Minibinder variants against a bacterial DUF222 domain-containing protein

The target was a bacterial DUF222 domain-containing protein. The site lay on helices near its C-terminal end, where a hydrophobic surface was flanked by arginines.

Target sequence: MEDSAMNISTPAFHPTPAPVAELERLGDEIAELSAHLDAATARLLDLIREFDARAGWNNGFRSCAAWLSWRVGLDPGAARERVRVARALGTLPRLARALAHGELSYAKVRALTRVATPDTEERLLAVGKAGTAEHVERIVRGWRRVDRQAEAQETTYRHGS

Starting minibinder: MSEEDKIFLEKLKEFIKKVENTSEPIFLKVFAQQLIIIYEEGKGPRLFREFLKFFNEFKEEYQ

The predicted pose of the binder on its target:
């Protein structure tokens, strides 16, 4: 009776239950759909920029954002941000392309457009892709503080102080 | 650029070499690479120093 002495070493069994594999596929679907939503947002912003540039809203509305809020049901703050970002992306082709390809989320693009210029766009894009949205927001807040300090120094001179 | 900026650049290159064999922290590695590019583009030490301030701030959080 050698059953114990005849133990066969079995490989470590790590079942991959259908639920785990399905959760991984669900996670992939979430990421893919999120990227498609970002790409669709890029298209939307392109349309908004063209509509705004042609003053399409100036047929009964005070602003592009007011028209947008009414037409597609965005709250006024969200509508203003869409229009602002749409305008900003007109001179930021790297950010616009990254959004269109789903490579950078709308939240990150929206934040970066507050401080990005053609001269800084590529550097900010690279760090934005590598970081979280919170990293991007903190960079933007700090970057704007530096800009405000420079503007305050020039404004003080212009105020006759 | 100033001698101080050159010293920071060398420390940055040492940091990248130190973490080269790790994927973490990937954000800091990418950030450091952008700092080197900013320096090499010669756009002025002020941009480099401001970006360096952000890099050091984030680096402290990972340590």

The binder had 63 residues, so every residue numbered above 100 here belongs to the target. At the start, binder helix 2 lay along Arg123, Ala126, Val127 and Ala130, while helix 3 covered Arg138, Ile139, Gly142, Trp143 and Val146. All structures and binding changes were computed by a model, not measured. Each mutant was made from, and compared with, the best design so far, called the reference.

Per the model, binding after p.Phe27Met moved sharply downward. In helix 2, Phe27 had rested against Val127, Ala130, Gly131 and His135, and the mutant could not be placed reliably on the target. A flexible methionine probably covered this shallow surface less well than a flat ring.

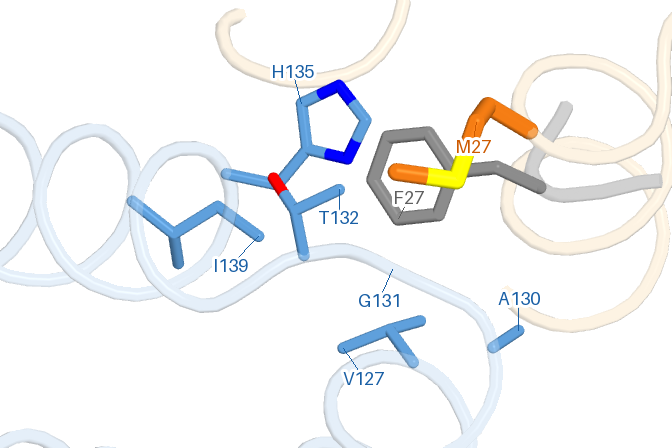
The p.Phe27Met mutant laid onto the reference pose near Val127, Ala130 and His135, with the old side chain gray, the new one orange and target residues blue. In every panel, a dashed line is a polar contact in that particular model; the text goes by what most predictions agree on, which may be fewer bonds.

Owing to p.Val30Met, the predicted complex weakened greatly. Val30, a turn further along helix 2, had sat against Ala126 and Ala130, and with methionine the binding mode became uncertain. These small alanines likely let the helices approach too closely for a longer side chain.

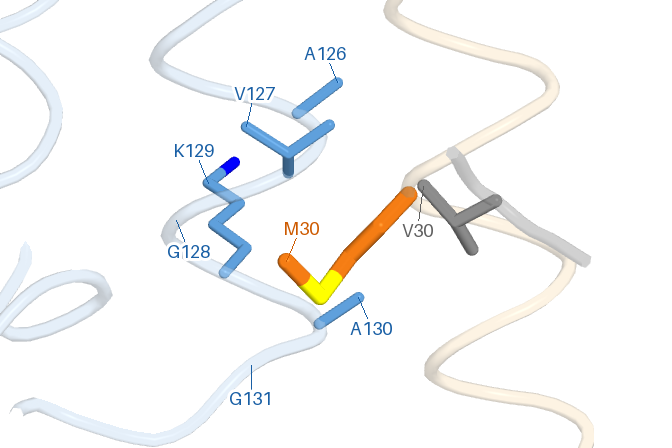
The p.Val30Met mutant overlaid on the reference pose beside Ala126 and Ala130.

The binder bearing p.Gln34Trp underperformed the reference in the prediction. Gln34 of helix 2 had hydrogen-bonded to Arg123 and touched Ala126 and Val127. No dependable pose emerged with tryptophan, which may have been too bulky and could not accept a hydrogen bond as the amide could.

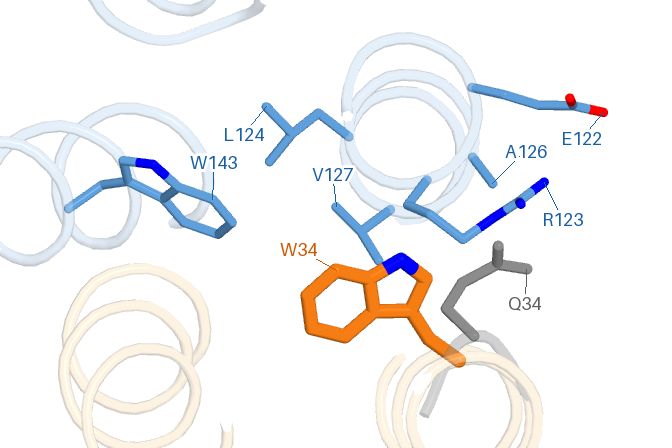
The p.Gln34Trp mutant overlaid on the reference pose near Arg123, Ala126 and Val127.

After p.Phe51Ile, modelled binding moved downward. Phe51 had reached from helix 3 to Leu124 and Trp143, whereas the mutant's placement was unclear. Isoleucine branches close to the backbone, a shape that may have fitted poorly here.

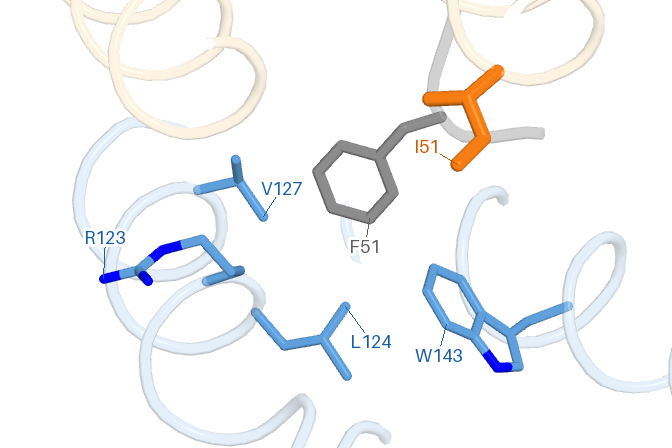
The p.Phe51Ile mutant overlaid on the reference pose near Leu124 and Trp143.

With p.Gly44Asn, the predicted complex strengthened, and this mutant became the reference. Gly44, in the loop between helices 2 and 3, had made no lasting target contact. Asn44 hydrogen-bonded to Asp119, and nearby binder Leu47 gained contact with Thr120 and Arg123. The amide plausibly helped seat this end of the binder.

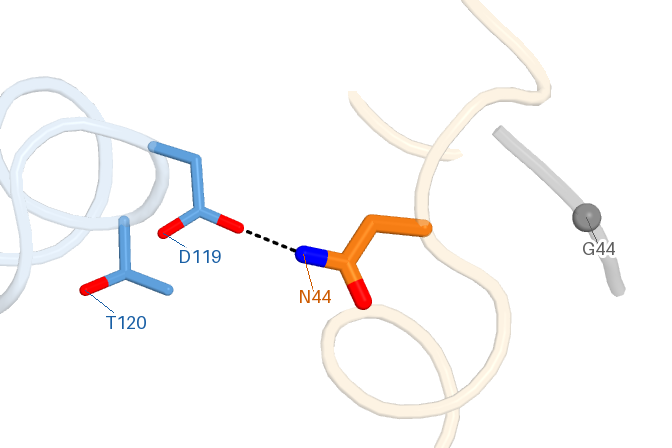
The p.Gly44Asn edit near Asp119 and Thr120, with the old binder laid onto the new pose.

The binder bearing p.Phe27Tyr was predicted to fall far short of the reference. The ring's fit against Val127, Ala130, Gly131 and His135 gave way to an unresolved binding mode. Tyrosine adds only a hydroxyl, suggesting that the site lacked room or a polar partner for it.

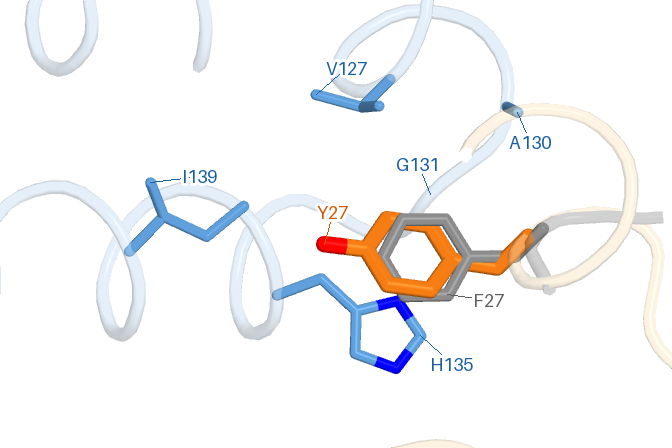
The p.Phe27Tyr mutant overlaid on the reference pose near Ala130, Gly131 and His135.

After p.Phe27Ala and p.Arg46Lys together, computed binding dropped steeply. The first edit removed the ring beside His135, and the second replaced a helix 3 arginine that had formed a salt bridge with Asp147. The mutant had no trustworthy pose. Lysine keeps the charge, so ring loss seemed the likelier cause, but neither edit was tested alone.

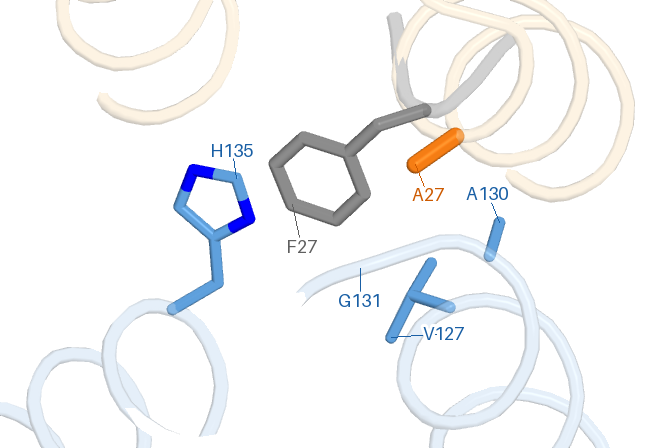
The p.Phe27Ala edit overlaid on the reference pose near Val127, Ala130 and His135.

Owing to p.Gln34Asp, the modelled complex weakened severely. Gln34 had hydrogen-bonded to Arg123 and leaned on Ala126, while aspartate left the docking uncertain. Despite a charge complementary to arginine, it may have been too short, and it is also less favorable within a helix.

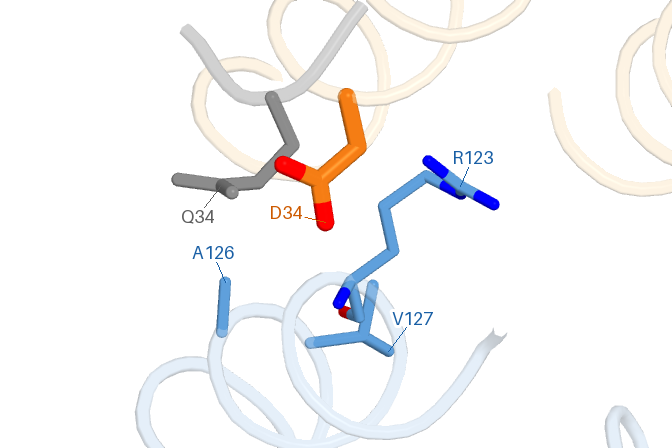
The p.Gln34Asp edit with Arg123, Ala126 and Val127.

The binder bearing p.Phe54Glu and p.Glu57Ala performed like the reference in the model and was not kept. In helix 3, position 54 traded packing against Ile139 and Gly142 for a salt bridge with Arg145, while position 57 lost its bridge to Arg138 and only grazed it. Helix 2 contacts shifted too: Phe27 moved from Val127 to Ile139, Phe31 left Val127, Gln34 touched Arg123 without its hydrogen bond, and Glu41 paired with Arg123. Gains and losses may have cancelled.

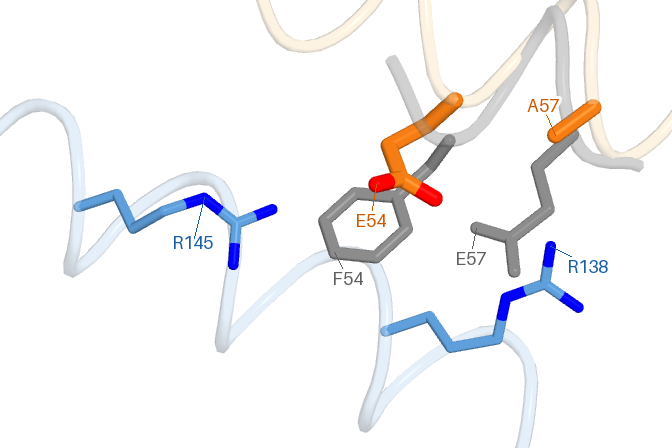
The p.Phe54Glu and p.Glu57Ala edits near Arg138 and Arg145, with the old binder laid onto the new pose.

Predicted binding after p.Phe51Ala moved far downward. In this reference, Phe51 had contacted Arg123, Leu124, Val127 and Trp143. The model could not settle the mutant on the target, probably because a methyl group left too much of that space empty.

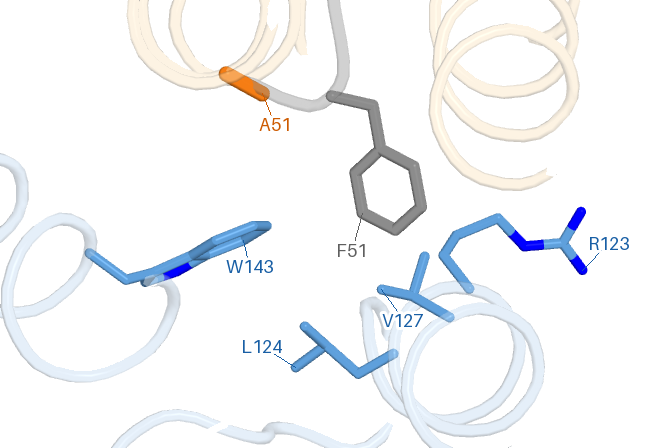
The p.Phe51Ala edit with Arg123, Leu124, Val127 and Trp143.

With p.Ile37Glu and p.Leu47Val, the computed complex became much weaker. Ile37 of helix 2 had lain against Arg123, and Leu47 of helix 3 against Thr120, Arg123 and Trp143. No reliable arrangement remained. Both edits could have thinned the nonpolar cover around Arg123, though their effects could not be separated.

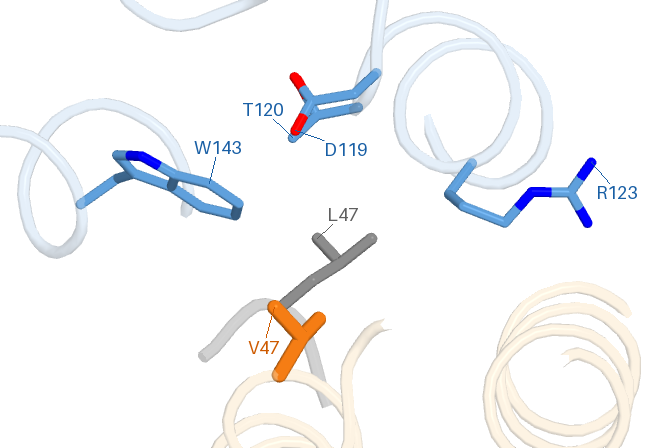
The p.Leu47Val edit overlaid on the reference pose near Thr120, Arg123 and Trp143.

The binder bearing p.Phe27Met, this time alongside Asn44, badly underperformed the reference in the prediction. Without the ring against Val127, Ala130, Gly131 and His135, its position was again doubtful. The loop edit apparently could not compensate.

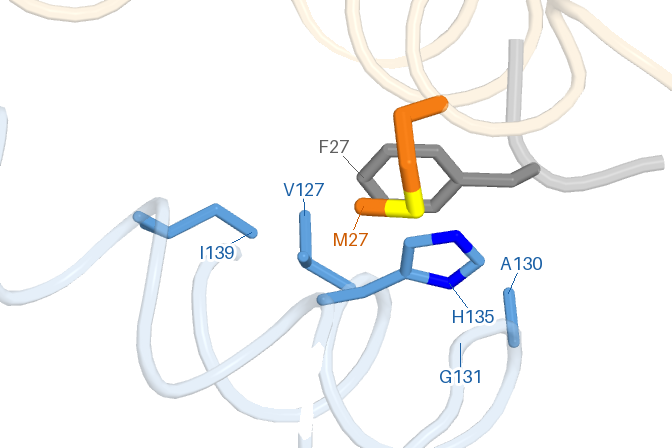
The p.Phe27Met edit with Val127, Ala130, Gly131 and His135.

Per the model, binding after p.Ile38Val moved neither up nor down appreciably, and Ile38 stayed. Both side chains reached Arg123 from helix 2, so the extra carbon of isoleucine seemed to add little.

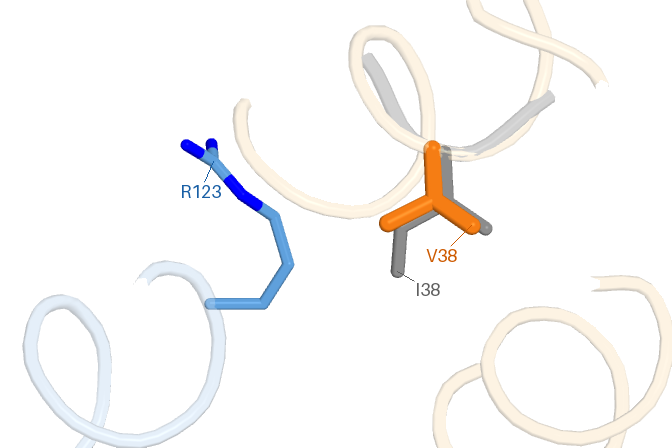
The p.Ile38Val edit beside Arg123.

Owing to p.Phe54Ile, the predicted complex strengthened, and the edit was carried forward. Ile54 kept the contact with Ile139 but not that with Gly142. Helix 2 contacts rearranged as they had in the Glu54 mutant, including the salt bridge from Glu41 to Arg123. Removing the large ring may have allowed this shift in both, with isoleucine also preserving hydrophobic contact.

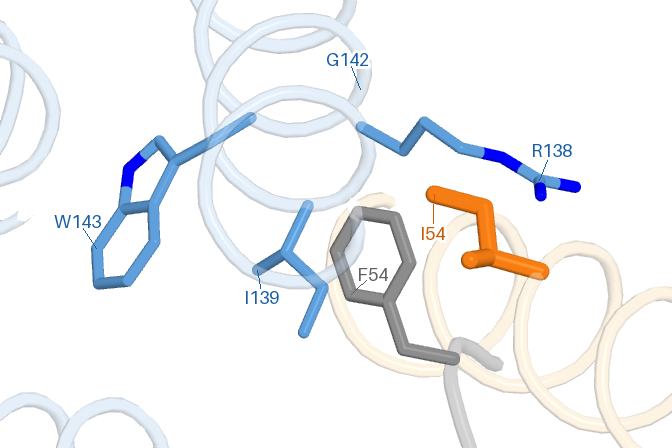
The p.Phe54Ile edit with Ile139, Gly142 and Trp143.

The binder bearing p.Phe51Leu outperformed the reference in the model and replaced it. Phe51 had by then rested on Ile139 and Trp143. Leu51 touched only Trp143, but Phe31 regained Val127 and Gln34 reached Ala126. Leucine plausibly eased packing while offering more bulk than alanine and a better shape than isoleucine, although those were tested in earlier backgrounds.

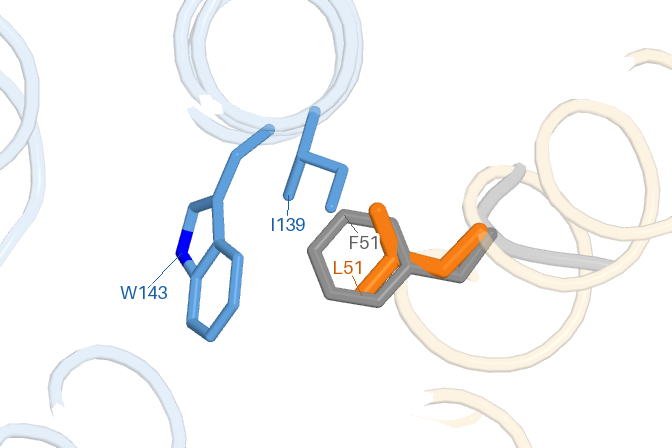
The p.Phe51Leu edit with Ile139 and Trp143.

After p.Lys18Thr and p.Pro25Ile, computed binding moved upward, and both edits joined the reference. Neither loop position 18 nor position 25, early in helix 2, contacted the target consistently before or after. The contacts therefore did not explain the gain, and neither edit could be credited alone.

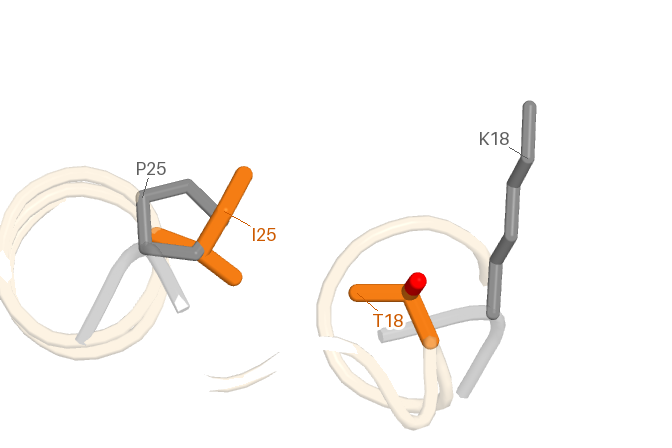
The p.Lys18Thr and p.Pro25Ile edits, with no target residue near enough to draw.

With p.Phe31Thr and p.Arg46Gln, the modelled complex weakened greatly. Phe31 of helix 2 had covered Val127 and Ile139, whereas threonine scarcely reached Val127. Arg46 had hydrogen-bonded to Gln153, whereas glutamine merely brushed Val146. Lost hydrophobic bulk, lost polar reach or both could have been responsible.

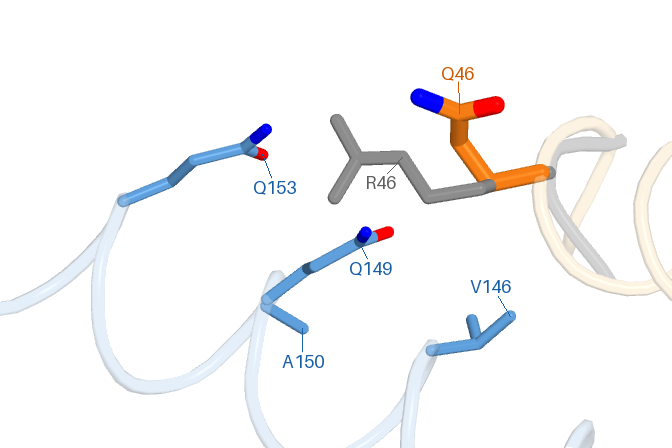
The p.Arg46Gln edit with Val146, Gln149 and Gln153.

The binder bearing p.Phe58Ser was predicted to perform far below the reference. Late in helix 3, Phe58 had spanned His135, Arg138 and Ile139. Serine made only glancing contact with Arg138, and Phe31 lost Val127. A small polar side chain probably left this patch uncovered and loosened neighboring packing.

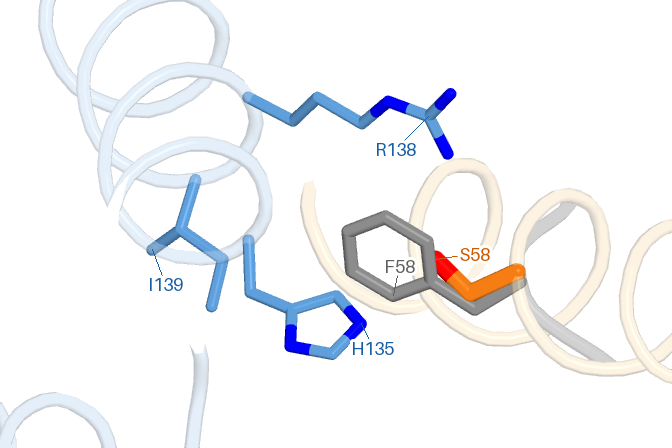
The p.Phe58Ser edit with His135, Arg138 and Ile139.

After p.Glu50Gln, predicted binding stayed about level, and the edit was not kept. Glutamine preserved this helix 3 position's packing against Gly142 and Val146 but lost the salt bridge to Arg145, suggesting that the charge contributed little.

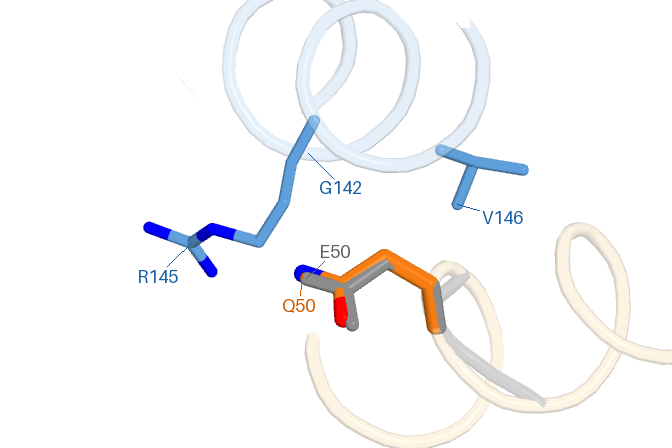
The p.Glu50Gln edit with Gly142, Arg145 and Val146.

The best design overall carried p.Lys18Thr, p.Pro25Ile, p.Gly44Asn, p.Phe51Leu and p.Phe54Ile. Its interface was modelled with confidence, and its predicted binding was far better than that of the start.

Final sequence: MSEEDKIFLEKLKEFIKTVENTSEIIFLKVFAQQLIIIYEEGKNPRLFRELLKIFNEFKEEYQ

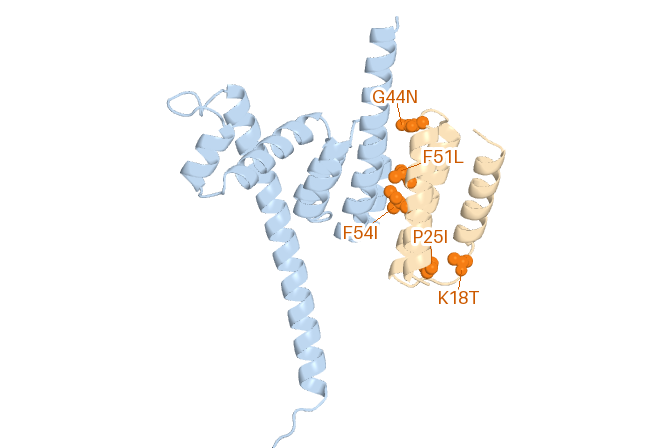
The whole final complex, with the target pale blue, the binder pale orange and side chains that differ from the start as orange spheres.

Against this target, the predictions favored a hydrophobic binder face over Val127, Ala130, His135, Ile139 and Trp143. That meant phenylalanine at 27 and 58, probably also at 31, a compact valine at 30, and medium aliphatic side chains at 51 (leucine) and 54 (isoleucine). They also favored glutamine at 34 and asparagine at 44, although the latter's hydrogen bond to Asp119 did not persist in the final model. Thr18 and Ile25 were favored as a pair. Ile37, Ile38 and Glu41 met Arg123, Leu47 met Trp143, and Glu57 and Glu61 paired with Arg138, while valine at 38 and glutamine at 50 were tolerated.

The predictions disfavored methionine or tyrosine at 27, methionine at 30, tryptophan or aspartate at 34, alanine or isoleucine at 51, and serine at 58. They also went against the paired edits that reduced nonpolar bulk at 27, at 31, or at 37 and 47.